# Reading an antibody interface one mutation at a time: a UPF0175 family protein

The target is a UPF0175 family protein from bacteria, and the sequence below may be only one domain of it. The binder is an antibody Fv, a VH paired with a VL.

Target sequence: MSLLLDIPDTVLEAMRIPPQERAQRLKTELAVLLYAQGILPFSKACELAGMSRLEFSLLLGKRGIPRQYTEQDLQDDLNYAMRE

The site discussed here is mostly helical. It mixes greasy residues (Leu54, Leu58, Leu59, Phe42) with charged ones (Arg53, Glu55, Lys62, Arg63, Arg67), and has a small residue, Gly61, among them. A binder therefore has to offer both nonpolar surface and well-placed charge.

Starting Fv sequence: VH: QVQLQQWGAGLLKPSETLSLTCAVYGGSFSGHSLSWIRQPPGKGLEWIGEILSFGEINYNPSLKSRVTISVDTSKNQFSLKLSSVTAADTAVYYCARFPLDLDDVEGSNWGQGTLVTVSS VL: DVVMTQSPLSLPVTPGEPASISCRSSQSLVVEDGISVLDWYLQKPGQSPQLLIYLGSNRASGVPDRFSGSGSGTDFTLKISRVEAEDVGVYYCMQRALLPTTFGQGTKVEIK

In silico complex, binder last:
Amino acid sequence: MSLLLDIPDTVLEAMRIPPQERAQRLKTELAVLLYAQGILPFSKACELAGMSRLEFSLLLGKRGIPRQYTEQDLQDDLNYAMRE
Amino acid sequence: QVQLQQWGAGLLKPSETLSLTCAVYGGSFSGHSLSWIRQPPGKGLEWIGEILSFGEINYNPSLKSRVTISVDTSKNQFSLKLSSVTAADTAVYYCARFPLDLDDVEGSNWGQGTLVTVSS
Amino acid sequence: DVVMTQSPLSLPVTPGEPASISCRSSQSLVVEDGISVLDWYLQKPGQSPQLLIYLGSNRASGVPDRFSGSGSGTDFTLKISRVEAEDVGVYYCMQRALLPTTFGQGTKVEIK
Repeated sequence: MSLLLDIPDTVLEAMRIPPQERAQRLKTELAVLLYAQGILPFSKACELAGMSRLEFSLLLGKRGIPRQYTEQDLQDDLNYAMRE
Repeated sequence: QVQLQQWGAGLLKPSETLSLTCAVYGGSFSGHSLSWIRQPPGKGLEWIGEILSFGEINYNPSLKSRVTISVDTSKNQFSLKLSSVTAADTAVYYCARFPLDLDDVEGSNWGQGTLVTVSS
Repeated sequence: DVVMTQSPLSLPVTPGEPASISCRSSQSLVVEDGISVLDWYLQKPGQSPQLLIYLGSNRASGVPDRFSGSGSGTDFTLKISRVEAEDVGVYYCMQRALLPTTFGQGTKVEIK
């Protein structure tokens, strides 16, 4: 089940984002914001942004947002380190 | 095999606007950053700025007030404008495409370079 | 800005011998799980830079295995196990982990 957001036309018309880029840019900005505020774990923020872990990490670095090491991130690292 | 081809005027007078265009063949913008980088003759490399696959644009602070990077996704092209040039802007200008995904087998790609000379 | 410092800036070599170039960054380039976003390029005269190593240690397609990259965080090394005449040119390290993207000063490798 997905969530749909209704953004008023007057707000869209005021955006300085080309129309064809608006949806992806909004998802990216939400992912960064929700991650930075500790609402989404790293892997879910990547999923929302539609980005690889490296791509999202680079974006956070370019914006000066420190990586928050969460319990899920620890589990992801342990799974990688213990790969069979 | 991704190839970048670039073009634009190579001789400018002071105060004019440098304008270069780069076309990407054989690859998409998705999952990549598109950059402009310059190299004064006999000197090192200086990053001018970039545009990311989702439209975010970042500029080198040293050039921030004079540079504009834009993209035309329908033509798979991106452009550099640098206003108010002086002799200090004389350089070879490169476009470049850098991967944002660790698994990208295409790697980095650079244009052929365009020498831009600003007369004194 | 992240300052990238290469050493040496000039490296005369004898063909067949090893060569090593150091690159140090003023800030850590680590972004994910120990991955450092540090690339190495070779630029031959009159040519565009050619990618050798990406993300610290990964050899680019078509690059001979005599080239290897190592290091993490702030200290990186490019090694050429046996230098060949075609390896001459200027080597640059580049970081793209932090804005603005920055390059080392370059290391000119030439045959003695």

Binder residues carry the prefix H: (heavy chain) or L: (light chain), and residues without a prefix belong to the target. Numbering simply runs along each chain, so it won't match the usual antibody schemes. Every structure and every binding effect below was computed from models, and none was measured in a lab. The model could not place the starting Fv on the target with confidence, so its contacts can't be listed reliably. Each mutation was made on the working design, meaning the best one so far.

## 1. L:Val37Glu

This design changed L:Val37, in the first light-chain loop (CDR-L1), to glutamate. What the valine touched was unclear, because the starting pose was uncertain. With the working design as the baseline, L:Val37Glu was predicted to lower affinity for the target, so valine was kept. The new pose was no clearer and showed no dependable contact for the glutamate. One possible reason is that a longer, charged side chain suited this spot less well than a compact nonpolar one.

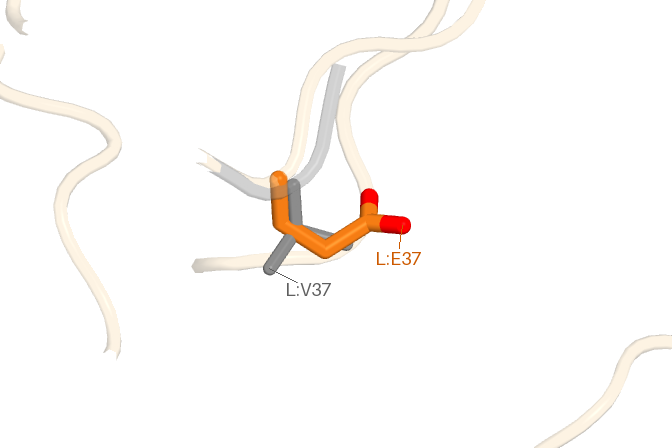
L:Val37Glu, with the old side chain in gray and the new one in orange; no target residue is close enough to be drawn in blue. Only one of the repeated predictions is pictured each time, with dashes for its possible hydrogen bonds; the text goes by what most predictions agree on, which may be fewer bonds.

## 2. L:Asp33Ser

L:Asp33 sits in the same loop, CDR-L1, and became serine, which is smaller and uncharged. The aspartate had no contact that could be trusted in the starting model. Carrying L:Asp33Ser, the complex with the target was predicted to be about as stable as the working design, which stayed unchanged. The serine's own placement was equally uncertain, so the contacts don't explain the tie. Arg53 lies in the neighborhood, but no interaction with it could be claimed for either residue.

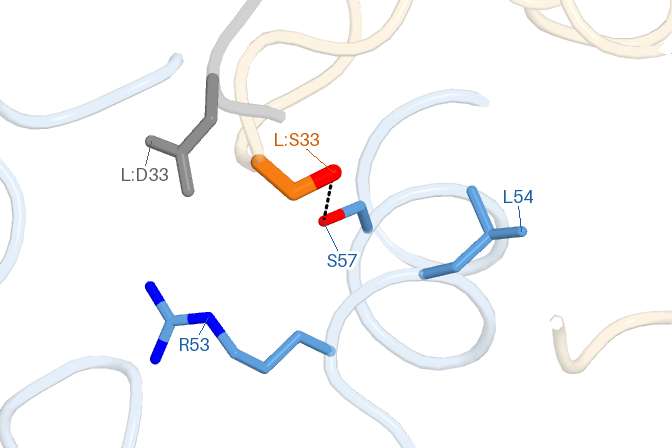
L:Asp33Ser, shown with the target's Arg53, Leu54 and Ser57.

## 3. H:Phe54Leu

Here the mutation was in the second heavy-chain loop (CDR-H2), where H:Phe54 became leucine. That swaps a flat aromatic ring for a smaller, branched nonpolar side chain. The phenylalanine's contacts were not settled by the model. The interface with H:Phe54Leu was predicted to be roughly equal to that of the working design, and phenylalanine stayed. No reliable contact emerged for the leucine either. Since both side chains are nonpolar, a small difference would be unsurprising.

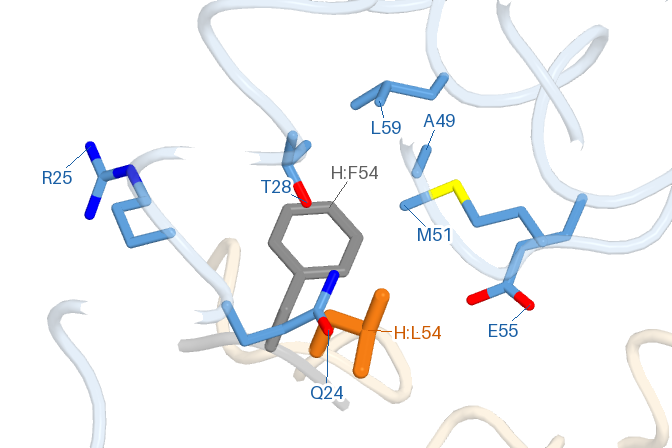
H:Phe54Leu, shown with Met51, Glu55 and Leu59 among the nearby target residues.

## 4. H:Asp101Glu

H:Asp101, in the third heavy-chain loop (CDR-H3), was changed to glutamate, which keeps the negative charge but reaches further. The aspartate had no trustworthy contact beforehand. With the working design as the baseline, H:Asp101Glu was predicted to keep affinity for the target about level, and it was not carried forward. The new glutamate was modeled near the target's Glu55, also negative. Like charges repel, but the predicted effect was neutral, perhaps because the original aspartate carried the same charge.

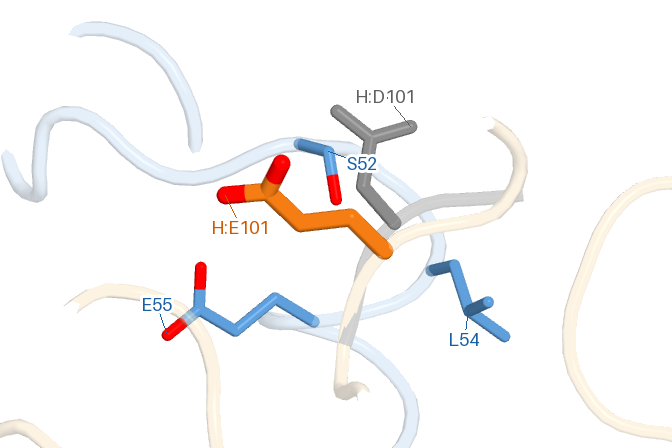
H:Asp101Glu, shown with the target's Ser52, Leu54 and Glu55.

## 5. H:Phe54Ser

This design returned to H:Phe54 in CDR-H2 with a more drastic mutation, to serine, which is small and polar. As before, the phenylalanine's partners in the working design were uncertain. Carrying H:Phe54Ser, the complex was predicted to be about as stable as the working design, so phenylalanine remained. The serine had no dependable contact. Leucine and serine differ greatly in greasiness yet both came out level, which hints that this side chain mattered little in these early, poorly defined poses.

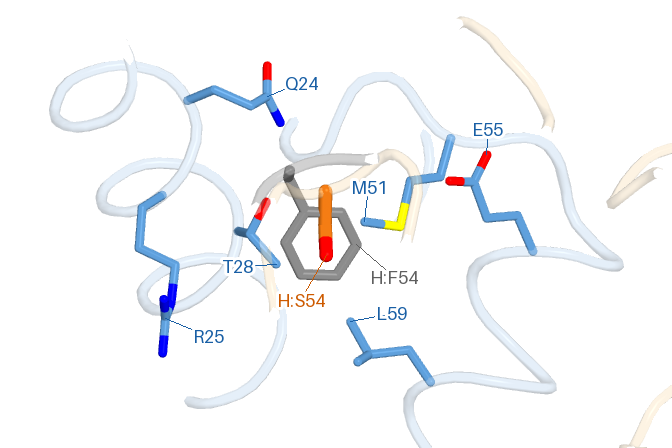
H:Phe54Ser, shown with Met51, Glu55 and Leu59 among the nearby target residues.

## 6. H:Leu100Arg

H:Leu100 lies in CDR-H3 and became arginine, a long side chain with a positive charge. The leucine's contacts could not be read from the starting model. The interface with H:Leu100Arg was predicted to be worse than that of the working design, and leucine was retained. On paper an arginine near the target's Glu55 might look attractive, but no reliable contact was modeled. The likeliest reading is that a bulky charged group sat poorly where a nonpolar one had been.

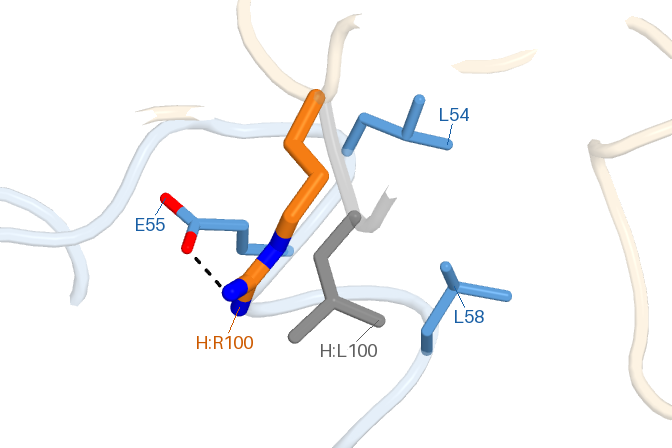
H:Leu100Arg, shown with the target's Leu54, Glu55 and Leu58.

## 7. H:Leu100Val

The same CDR-H3 position was then changed to valine, which is still nonpolar but shorter than leucine. The starting leucine's partners remained undefined. With the working design as the baseline, H:Leu100Val was predicted to raise affinity for the target, so it became part of the working design. The valine was modeled in close contact with Glu55. Leucine is nonpolar too, so greasiness alone can't account for the gain; the smaller size may have allowed a better fit.

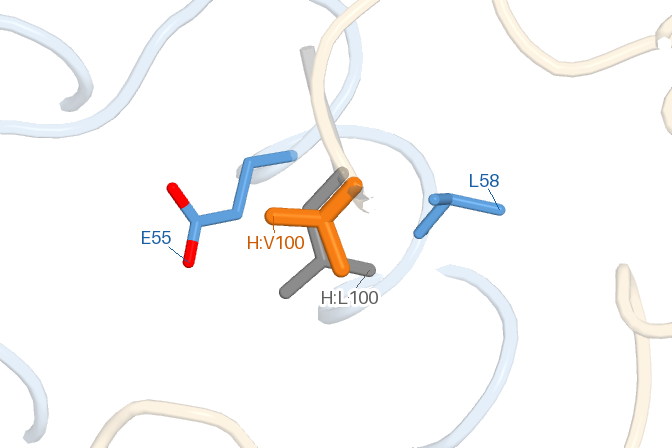
H:Leu100Val, shown with the target's Glu55 and Leu58.

## 8. L:Arg96Trp

L:Arg96, in the third light-chain loop (CDR-L3), was replaced by tryptophan, trading a flexible positive side chain for a large aromatic one. In the working design the arginine made only light contact with the target's Leu58 and Lys62. Carrying L:Arg96Trp, the complex was predicted to be less stable than the working design, and arginine stayed. The tryptophan had no placement worth trusting. Its bulk may have been hard to accommodate, though the contacts don't show this directly.

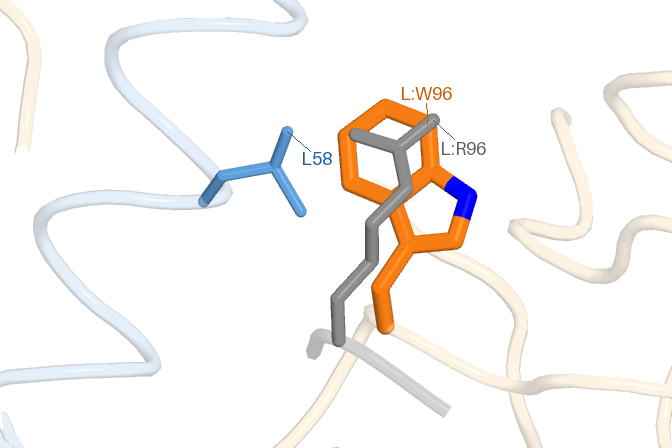
L:Arg96Trp, shown with the target's Leu58.

## 9. H:Asp101Trp

Back in CDR-H3, H:Asp101 became tryptophan. The aspartate had been grazing the target's Ser52 and Leu54 without a strong interaction. The interface with H:Asp101Trp was predicted to be worse than that of the working design, so aspartate was kept. The model lost a clear view of how this residue met the target. Glutamate had come out level at this position, so the trouble with tryptophan probably lay in its size, its lack of charge, or both.

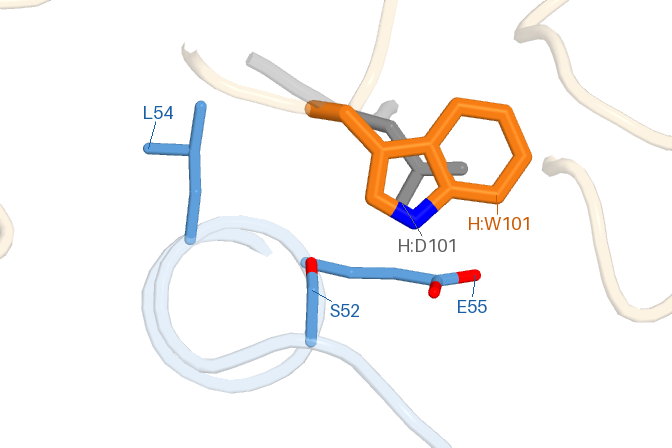
H:Asp101Trp, shown with the target's Ser52, Leu54 and Glu55.

## 10. L:Val37Met

L:Val37 in CDR-L1 was mutated again, this time to methionine, which is nonpolar but longer and more flexible. In the working design the valine nestled against the target's Leu58, one greasy surface on another. With the working design as the baseline, L:Val37Met was predicted to lower affinity for the target, and valine stayed. The methionine had no dependable contact. Since methionine is also nonpolar, the extra length is a more plausible culprit than polarity, and glutamate shared that drawback.

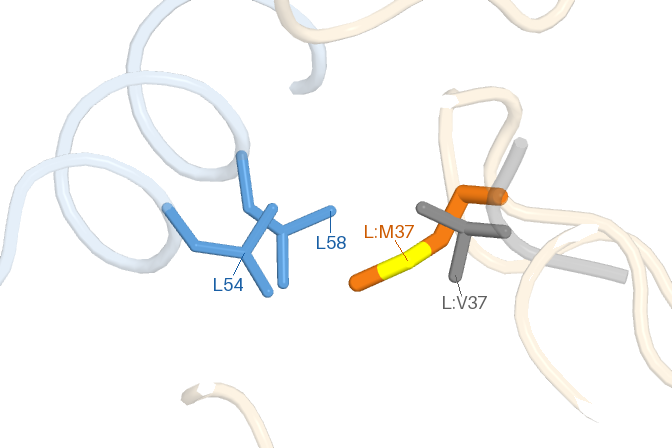
L:Val37Met, shown with the target's Leu54 and Leu58.

## 11. L:Ala97Tyr

L:Ala97, in CDR-L3, became tyrosine, turning a tiny side chain into a large aromatic one. The alanine had only slight contact with the target's Leu58 and Gly61. Carrying L:Ala97Tyr, the complex was predicted to be far more stable than the working design, and the mutation was carried forward. The tyrosine lay firmly against those same two residues. Elsewhere, H:Val100 now met Leu58, L:Glu32 contacted Arg67, and the backbone of L:Arg96 hydrogen-bonded to Lys62. The larger nonpolar surface probably helped.

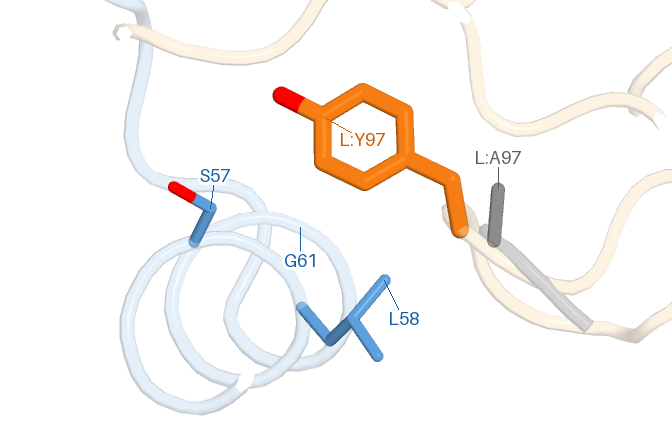
L:Ala97Tyr, shown with the target's Ser57, Leu58 and Gly61.

## 12. L:Asp33Tyr

This design changed L:Asp33 in CDR-L1 to tyrosine. By now the working design showed the aspartate in contact with the target's Arg53 and forming a salt bridge with it. The interface with L:Asp33Tyr was predicted to be worse than that of the working design, so aspartate remained. The tyrosine hydrogen-bonded to Arg53 and touched Tyr80. L:Glu32 took up a salt bridge with Arg53 but came near the like-charged Asp77, and lost its hydrogen bond to Tyr35. A backbone hydrogen bond between H:Val100 and Glu55 also disappeared. Losing the aspartate's charge may have contributed, although serine had cost nothing in the earlier, uncertain pose.

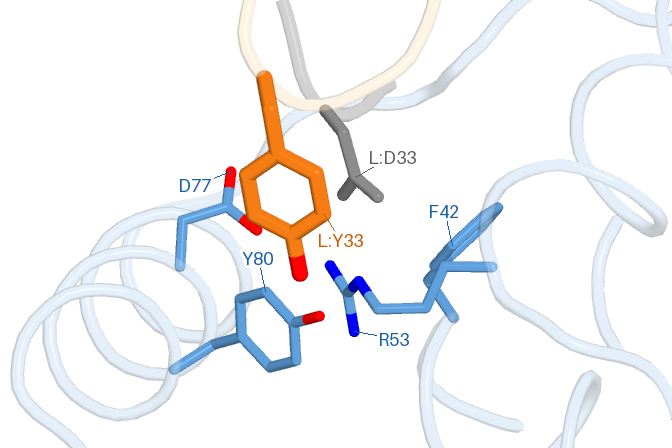
L:Asp33Tyr, shown with the target's Phe42, Arg53, Asp77 and Tyr80.

## 13. L:Tyr97Gly

L:Tyr97 in CDR-L3 was cut back to glycine, which has no side chain beyond a hydrogen. The tyrosine had been resting against the target's Leu58 and Gly61. With the working design as the baseline, L:Tyr97Gly was predicted to lower affinity for the target by a large margin, and tyrosine stayed. The glycine kept only faint contact with Leu58, Gly61 and Lys62. The model also lost L:Asp33's packing against Arg53, L:Glu32's hydrogen bond to Tyr35, and the backbone hydrogen bond between H:Val100 and Glu55. Missing side-chain surface is the simplest explanation.

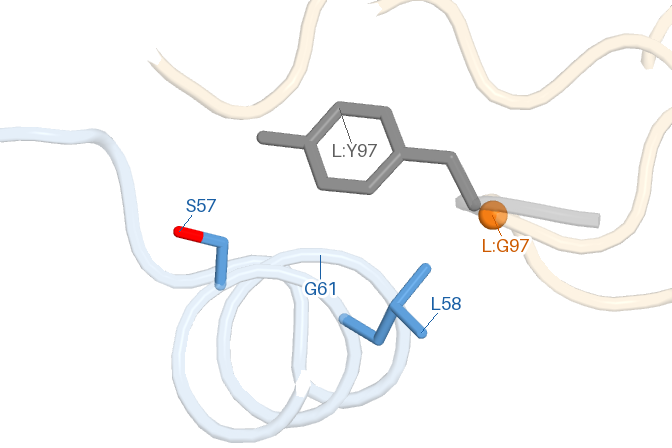
L:Tyr97Gly, shown with the target's Ser57, Leu58 and Gly61.

## 14. H:Glu50Ser

H:Glu50, in CDR-H2, was replaced by serine. The glutamate had been in contact with the target's Lys62 and held it in a salt bridge, negative against positive. Carrying H:Glu50Ser, the complex was predicted to be far less stable than the working design, so glutamate was retained. The serine's pose was too uncertain to credit it with any contact. Serine has no charge to offer a lysine, so loss of the salt bridge is a likely reason.

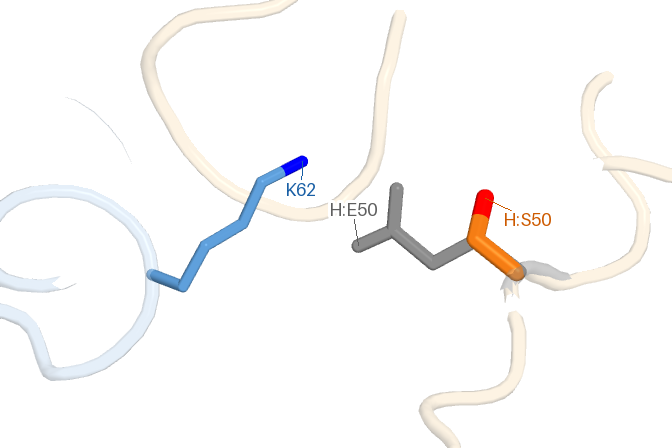
H:Glu50Ser, with the variant laid onto the earlier design's pose and the target's Lys62 shown.

## 15. H:Leu102Tyr

H:Leu102, near the end of CDR-H3, became tyrosine, which is larger, aromatic and carries a hydroxyl. The leucine had been sitting against the target's Leu54. The interface with H:Leu102Tyr was predicted to be better than that of the working design, and the mutation was adopted. The tyrosine kept the contact with Leu54 and added one with Arg53. Its broader aromatic surface plausibly let it cover both residues.

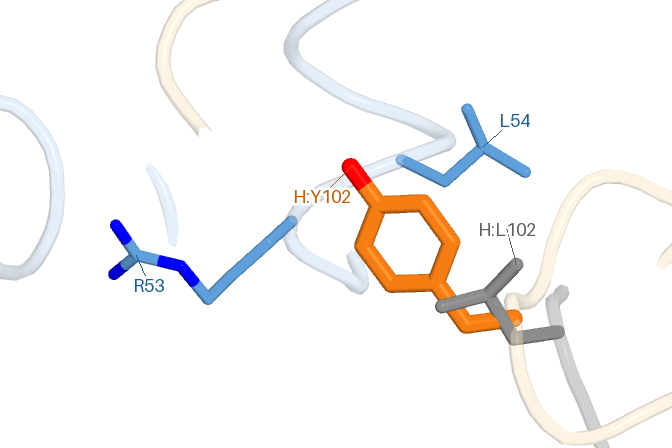
H:Leu102Tyr, shown with the target's Arg53 and Leu54.

## 16. L:Tyr97Leu

L:Tyr97 in CDR-L3 was changed to leucine, nonpolar but without the ring. The tyrosine lay against the target's Leu58 and Gly61, while its backbone hydrogen-bonded with the backbone of Lys62. With the working design as the baseline, L:Tyr97Leu was predicted to keep affinity for the target about the same, and tyrosine stayed. The leucine preserved all of those contacts. That suggests sizeable nonpolar bulk matters more here than an aromatic ring.

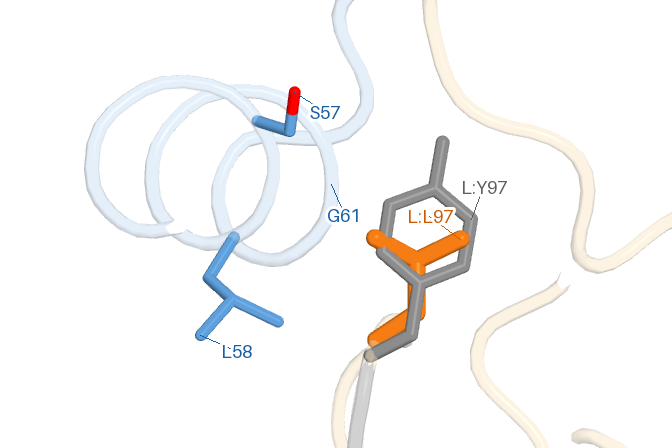
L:Tyr97Leu, shown with the target's Ser57, Leu58 and Gly61.

## The best design overall

The best design carried H:Leu100Val, L:Ala97Tyr and H:Leu102Tyr, and was predicted to bind far better than the starting Fv. Its modeled interface was moderately confident, not certain.

Final Fv sequence: VH: QVQLQQWGAGLLKPSETLSLTCAVYGGSFSGHSLSWIRQPPGKGLEWIGEILSFGEINYNPSLKSRVTISVDTSKNQFSLKLSSVTAADTAVYYCARFPVDYDDVEGSNWGQGTLVTVSS VL: DVVMTQSPLSLPVTPGEPASISCRSSQSLVVEDGISVLDWYLQKPGQSPQLLIYLGSNRASGVPDRFSGSGSGTDFTLKISRVEAEDVGVYYCMQRYLLPTTFGQGTKVEIK

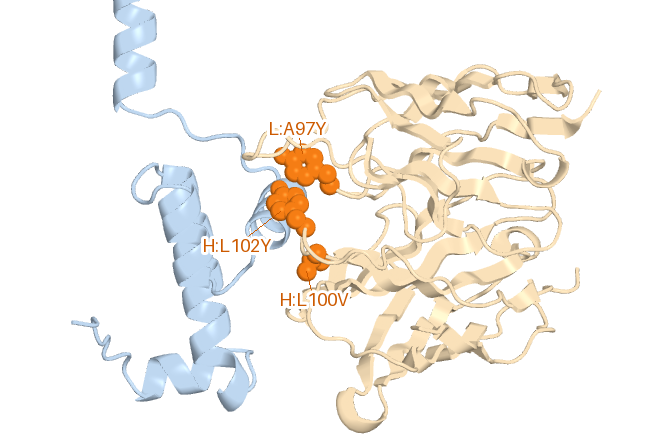
The whole final complex, with the target in pale blue, the binder in pale orange, and the side chains that differ from the start as orange spheres.

## What this target wants from a binder

The predictions favor nonpolar bulk at L:97, facing Leu58 and Gly61. Tyrosine and leucine came out level there, while alanine and glycine were much weaker. At H:102 a tyrosine over Arg53 and Leu54 was favored over leucine.

Compact nonpolar side chains were favored at two positions. Valine beat both leucine and arginine at H:100, and beat both glutamate and methionine at L:37, so extra length looks like something to avoid at either.

Charge matters where it meets its opposite. A negative residue at H:50 was strongly favored opposite Lys62. Aspartate at L:33 pairs with Arg53 and beat tyrosine, but the level result for serine came from an uncertain pose, so that lesson is softer. At H:101, aspartate and glutamate were equivalent and tryptophan was worse. Tryptophan was also disfavored in place of L:Arg96, whose backbone hydrogen-bonds to Lys62 in the final model.

H:Phe54 ends up against Met51 and Leu59, yet its replacements were tested only before the pose was clear, so its importance remains open. Other modeled contacts, such as H:Glu56 with Arg63 and L:Glu32 with Tyr35, were never tested by direct mutation.